Changing a minibinder against a deaminase

Our target was a CMP/dCMP-type deaminase domain-containing protein from Actinomycetes.

Target sequence: MSDLDVRPDWDTYFIGIATAVAARGDCCRCRVGAVVVGPDRRIVSTGYNGSYPGGPSCSAGECPRCLSKVPSGTSYEYCVETHAEANALLYADWASCQGSTIYITRSACKDCLKLIKSAGVHRIVYQDHGGVDALQLRSVG

Starting minibinder sequence: ETAREAIERLMKEVFDMSFDQQERVLSRIADRFGFDAILREIEALIREKREEGDYEGMSKVHVFLVLVIMFKRYMAERARQ

Backbone model:
Amino acid sequence: MSDLDVRPDWDTYFIGIATAVAARGDCCRCRVGAVVVGPDRRIVSTGYNGSYPGGPSCSAGECPRCLSKVPSGTSYEYCVETHAEANALLYADWASCQGSTIYITRSACKDCLKLIKSAGVHRIVYQDHGGVDALQLRSVG
Amino acid sequence: ETAREAIERLMKEVFDMSFDQQERVLSRIADRFGFDAILREIEALIREKREEGDYEGMSKVHVFLVLVIMFKRYMAERARQ
């Protein structure tokens, strides 16, 4: 069977796009990518981990986590840079996030999960050591 | 109530609010203090948490910063009709 004969399902497809986005991650120890996709399967926004404007940068040596002895790819929630999922939302049109799915190359941190729910995202698809998994969300109020 | 005090209070509550409630409370602090002052205080708080080594606290302030920036953009779009 040729690889050209196999189309990934939508979740595999968009996780693949998030993986490509992750390559731009500014952290030398952990690169994460995120893609927000509307109910119509159109991309709303992308984001990778990196500084907010005027904030500290991992590539500039300004992140204590990156300067510490923690293993590479761990303790992502303590990075001084903005997480990929938050950056994807930061540049998204708020209204367009309603009913969307966010794809992340790592599980969302606890604080970013609150932001994702607040933006009206209905579903998170994430990648971890067990492969691709999903979490359904409910909007508050 | 100072801008700092409002920010610290809202960070604890805002993510449990509905969209309409969020719009209402964020509009109120924006009208009272101005976005520039709010953003300056949020960034100062991030720096304080980083200097203290409170990276868990810093993470919480970061997501609030993102919410405020998204809201600022949303309000600018709404004003244009």

Every structure here was predicted, and every verdict on binding was computed from those structures rather than measured.

The first variant changed the binder's F to D at position 15 and Y to V at position 55. F15 had rested on the target's K114 and L115, and Y55 on its P64 and Y78. The pair appeared highly detrimental to predicted binding, and no reliable complex emerged. Putting a charge beside a leucine or shrinking the tyrosine could each have spoiled the packing.

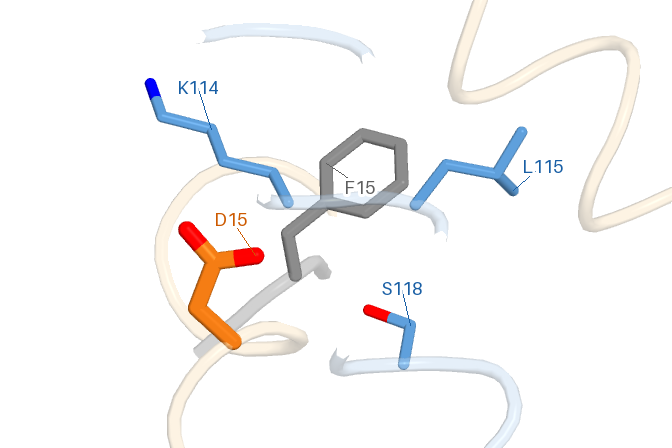
F to D at position 15, with the old side chain gray, the new one orange, and target K114, L115 and S118 blue. Here and below, any dashes link polar atoms that lie close in one sampled model; the text counts only contacts that most of the models share.

Back on the starting design came F to L at position 19 and R to G at position 73. F19 had touched the target's W94, while R73 had hydrogen-bonded to the target backbone at L90 and A92 and leaned on Y91. Predicted affinity turned out far lower. The binder could not be placed with confidence. Glycine removes the side chain and tends to loosen a helix, which may have contributed.

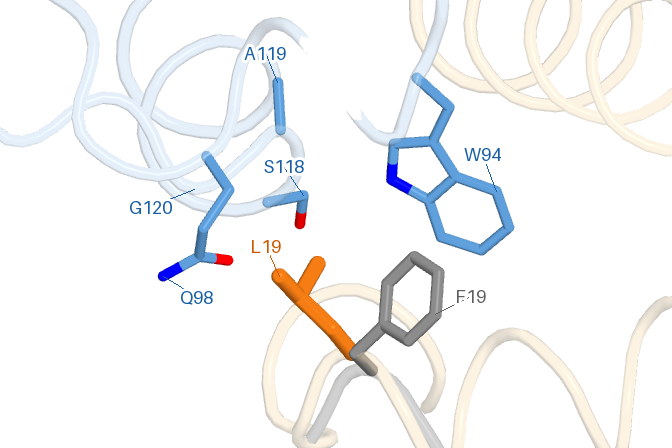
F to L at position 19, with target W94, Q98 and S118.

Next were D to L at position 16 and F to W at position 19. D16 had only grazed the target's V140, and F19 had lain against its W94. These changes were predicted to make the design bind worse. L16 found no lasting partner, and W19 stayed on W94. Among other shifts, the binder's F71 left W94 and its F15 left target L115, so the larger ring may have crowded the fit.

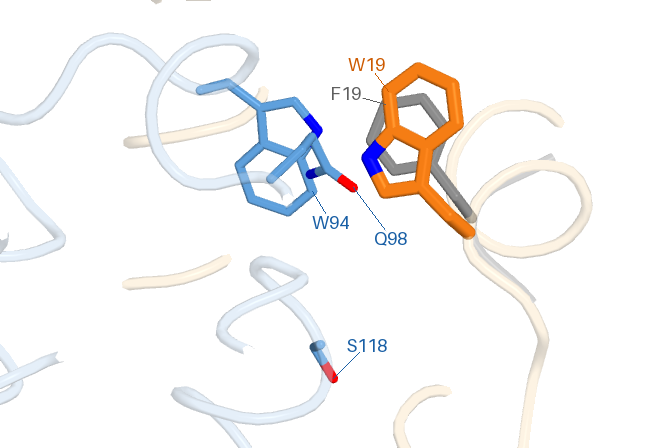
F to W at position 19, with target W94, Q98 and S118.

A single change followed, E to M at position 43, in the binder's third helix, where the glutamate had made no steady contact. Against the working design, still the starting sequence, this variant lost on predicted affinity. M43 did reach the target's Y52, so the contacts did not explain the loss.

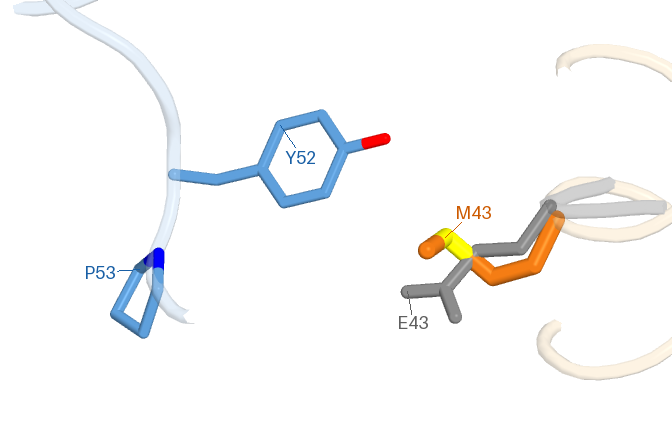
E to M at position 43, with target Y52 and P53.

Then came F to Q at position 19 and Q to R at position 22, both in the second helix. F19 had met the target's W94, and Q22 had hydrogen-bonded to its S118. In this variant, the binder's modelled hold was stronger, and it became the working design. Q19 now bonded to the backbone of S118, and R22 packed against that serine. Polar side chains may have suited this spot, though neither change could be credited alone.

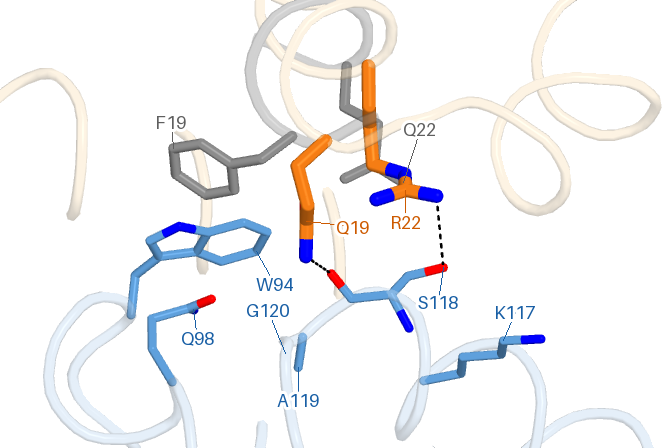
F to Q at position 19 and Q to R at position 22, with target W94 and S118.

On that new background, the changes were Y to L at position 55 and Y to Q at position 74. The tyrosines had rested on the target's P64 and W94, respectively. Predicted affinity decreased sharply. L55 lay against target Y78 instead, Q74 still touched W94, and the binder's Q19 lost its backbone bond. Perhaps the replacements could not match the broad, flat surface of a ring.

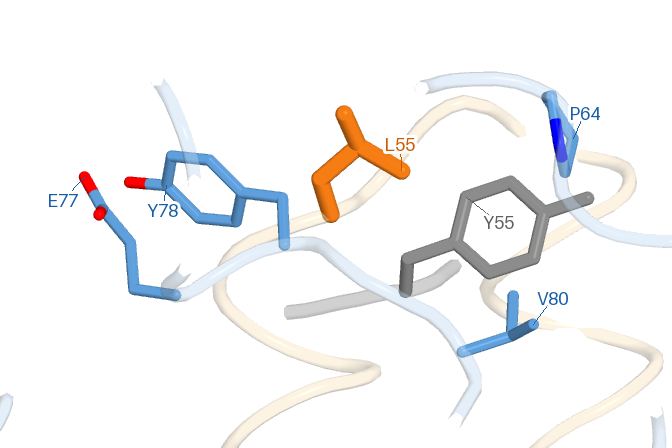
Y to L at position 55, with target P64, Y78 and V80.

The next variant combined Y to Q at position 55 with R to M at position 73. Y55 had packed against the target's P64, and R73 had bonded to the backbone of its L90. This appeared severely damaging to predicted binding, leaving no trustworthy pose. Glutamine has no ring and methionine's side chain cannot donate a hydrogen bond, so either loss might have mattered.

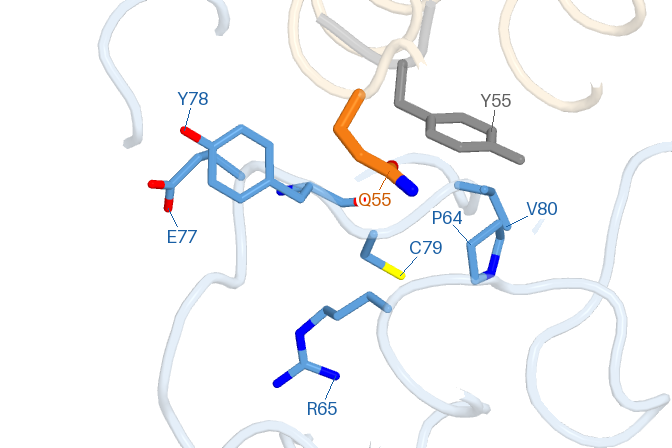
Y to Q at position 55, with target P64, Y78 and V80.

Then Y to V at position 74 was tried alone, replacing the ring that lay on the target's W94. Computed affinity came out far lower, with no dependable placement of the binder. Here the loss belonged to one position. Valine was probably too short to cover the tryptophan, and its branched side chain is also a poor helix former.

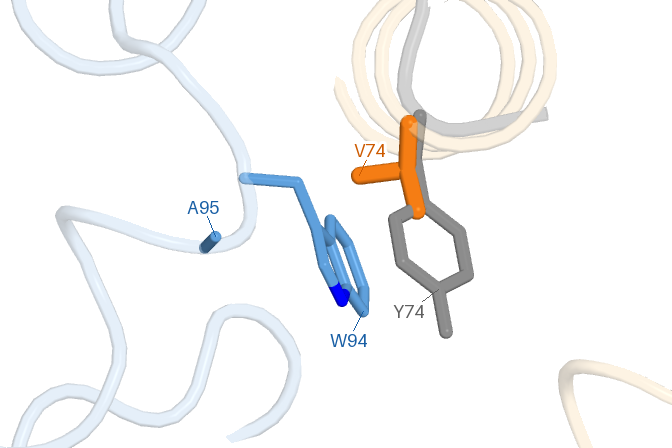
Y to V at position 74, laid onto the earlier design's pose, with target W94 and A95.

Next came R to S at position 22 and E to Q at position 77. R22 had leaned on the target's S118, and the binder's E77 had sat near the similarly negative target D93. The variant was predicted to bind about as well, and the working design stayed. S22 and Q19 now touched target W94, Q77 just brushed D93, and the binder's K60 lost its salt bridge to target D111. Q19's backbone bond moved from S118 to W94. Gains and losses may have cancelled.

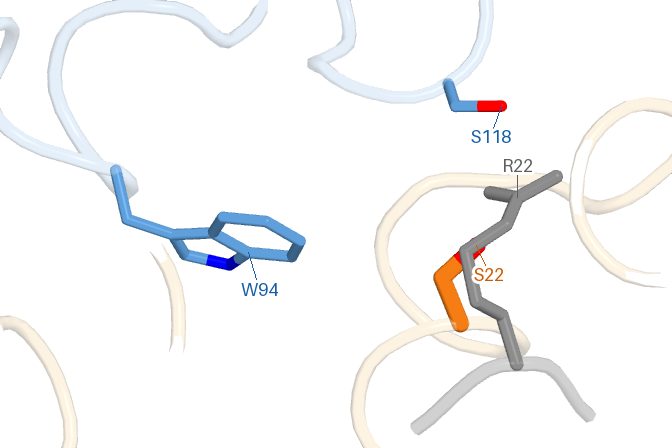
R to S at position 22, with target W94 and S118.

The following pair was E to K at position 23 and R to Y at position 50. E23 had lacked a steady partner, and R50 had touched the target's P56. Against the working design, this variant won on predicted affinity, and both changes were carried forward. Y50 covered target P56 and V80 and hydrogen-bonded to the backbone of target E62, while K23 made no lasting contact at this stage. A ring tipped with a hydroxyl plausibly suited those loops, but the charge reversal could also have helped.

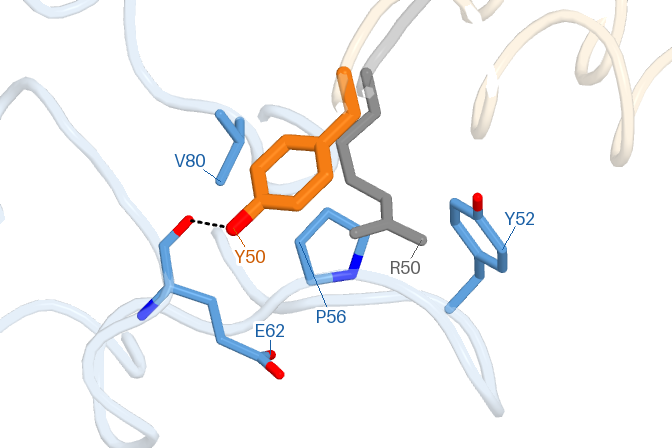
R to Y at position 50, with target P56, E62 and V80.

Then came F to I at position 15 and E to F at position 77. F15 had lain across the target's K114 and L115, and E77 had scarcely reached its D93. The combination appeared very harmful to predicted binding, and no convincing complex formed. Isoleucine kept position 15 hydrophobic, so shape may have mattered there, although the new ring at 77 could have shared the blame.

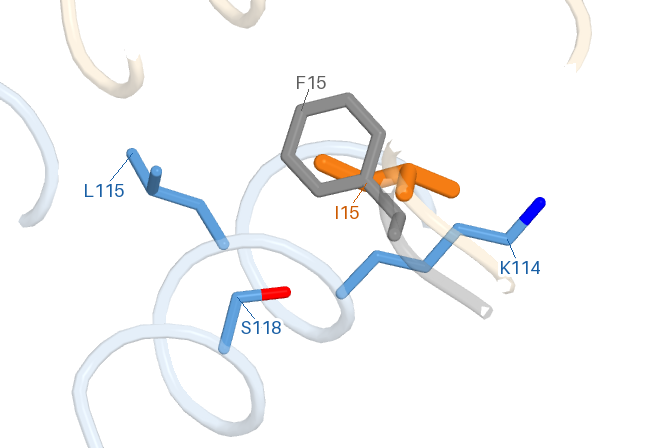
F to I at position 15, with target K114, L115 and S118.

Another variant carried F to T at position 15 and Y to K at position 50. F15 had covered the target's K114 and L115, and Y50 had engaged its P56, V80 and E62. Expected affinity turned out much lower. The pose was too uncertain to read, but removing rings from two separate patches probably cost too much packing.

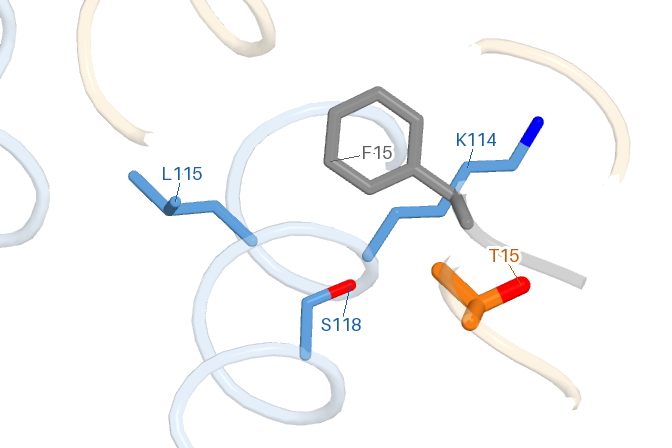
F to T at position 15, with target K114, L115 and S118.

Next were F to N at position 71 and E to M at position 77. F71 had rested against the target's W94, with E77 at the fringe of its D93. The changes were predicted to make the design bind far worse, and its position on the target was unresolved. A small polar asparagine was probably a poor partner for tryptophan, though its effect was not isolated.

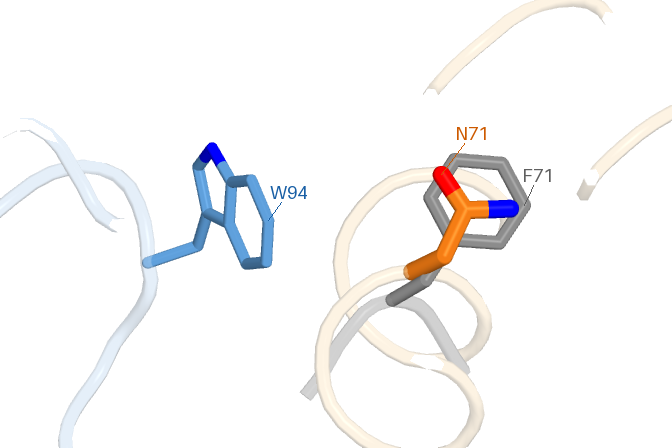
F to N at position 71, with target W94.

Then came M to R at position 70, in the fourth helix, where methionine had touched the target's L89 and W94. This variant beat the working design on predicted affinity and took its place. R70 kept those contacts, packed against target L90, and hydrogen-bonded to the backbone of L89. The binder's R22 also gained a bond to the target backbone at S118. Arginine's long stem likely did methionine's job while its tip added a polar anchor.

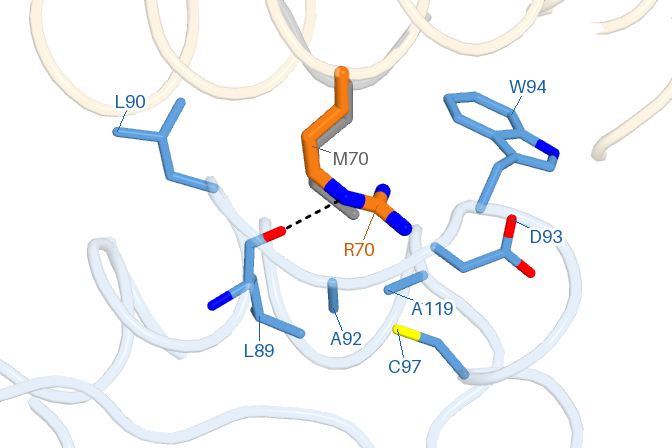
M to R at position 70, with target L89, L90 and W94.

One turn along came R to L at position 73. The arginine had bonded to the target's L90 backbone and leaned on its Y91. In this variant, the predicted hold was weaker. L73 still met Y91, but the backbone bond was gone, as was the contact between binder H62 and target T82. Packing alone apparently could not replace the arginine.

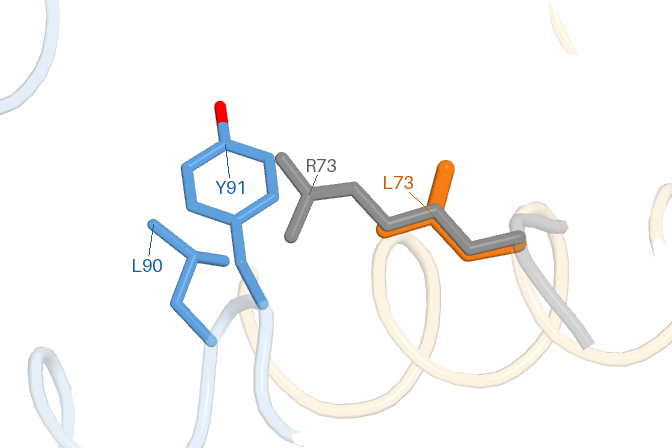
R to L at position 73, with target L90 and Y91.

The next changes were F to Y at position 15 and H to Y at position 62. F15 had touched the target's K114, L115 and S118, while H62 had sat against its Y52 and T82, hydrogen-bonding to the latter. Computed affinity fell steeply. Y15 retained only K114. Y62 added packing on target A86 and traded the T82 bond for one to target N87, while binder S59 lost its bond to target D111. The bulkier residues may have nudged the binder out of place.

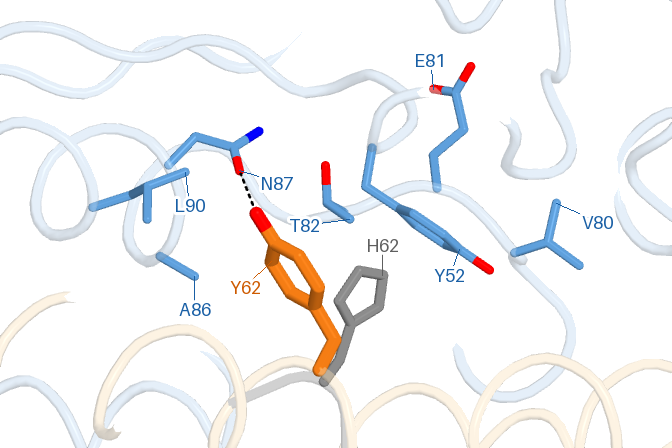
H to Y at position 62, with target Y52, T82, A86 and N87.

F to Y at position 15 then returned alongside E to M at position 43. F15 had the same partners as before, and E43 had no steady one. This pair appeared detrimental to predicted binding. Again Y15 kept only target K114, and M43 reached target Y52. The added hydroxyl may have fitted poorly, but M43 had already hurt by itself in the starting design.

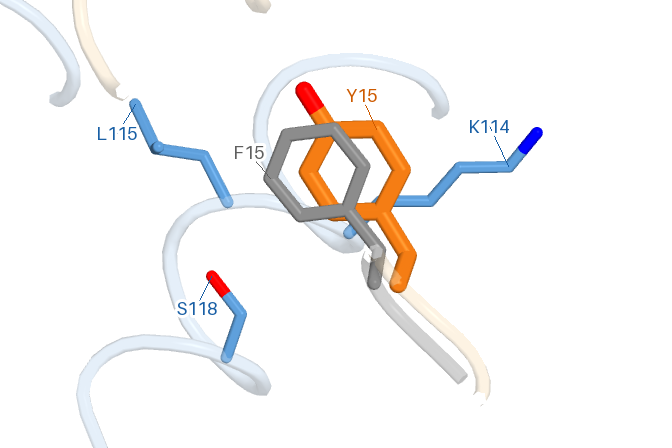
F to Y at position 15, with target K114, L115 and S118.

Then came Y to F at position 55 and E to R at position 77. Y55 had rested on the target's P64 and V80, and E77 had faced the like charge of its D93. Predicted affinity turned out essentially unchanged, so neither change was kept. F55 preserved the packing, suggesting that the hydroxyl was dispensable. R77 formed a salt bridge with D93 without evident benefit, perhaps because water screens charges at an interface's edge.

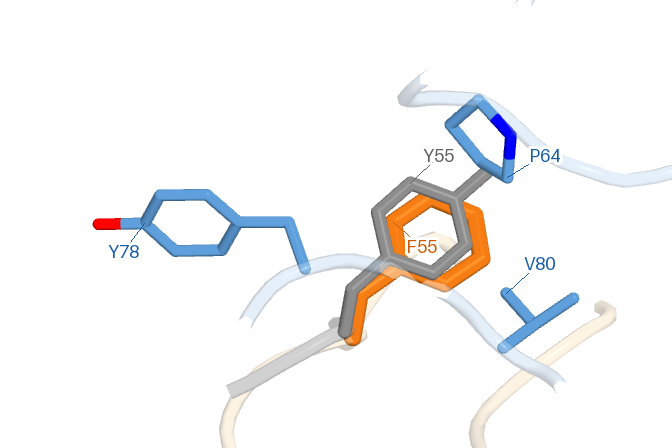
Y to F at position 55, with target P64, Y78 and V80.

The best design overall therefore carried F to Q at position 19, Q to R at position 22, E to K at position 23, R to Y at position 50 and M to R at position 70. It was predicted to bind far better than the start, with a confidently modelled interface in which Q19 and K23 both lay against the target's W94.

Final sequence: ETAREAIERLMKEVFDMSQDQRKRVLSRIADRFGFDAILREIEALIREKYEEGDYEGMSKVHVFLVLVIRFKRYMAERARQ

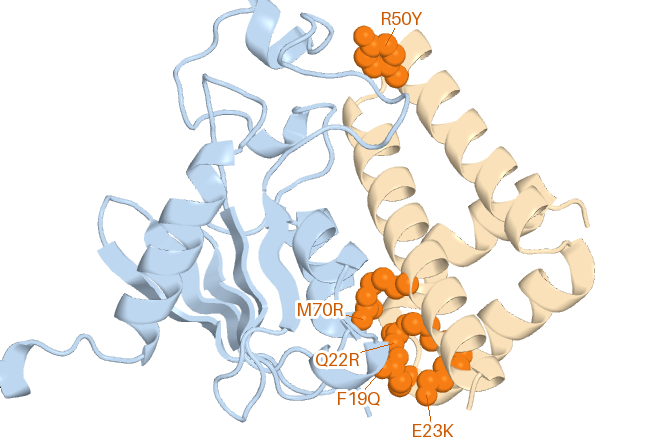
The whole final complex, with the target pale blue, the binder pale orange, and side chains that differ from the start as orange spheres.

So what did this target want? The predictions favored aromatic rings on its hydrophobic patches: binder F15 on target K114 and L115, binder Y50 on target P56 and V80, Y or F at position 55 on target P64 and V80, and binder F71 and Y74 around target W94. Of these, only position 74 was tested alone.

They also favored side chains that could both pack and hydrogen-bond, most clearly arginines at binder positions 70 and 73, reaching the target backbone at L89 and L90. The binder's Q19 and R22 were favored as a pair. Its H62 held target T82, its S59 and K60 paired with target D111, and its V63, V66, L67 and I69 supplied hydrophobic packing, though none of those was varied alone.

The predictions argued against variants that replaced the rings at 15, 50, 55, 71 or 74 with nonaromatic residues, enlarged those at 15, 19 or 62, or removed the arginine at 73. Nor did they reward every new contact: methionine at 43 touched the target and still lowered predicted affinity.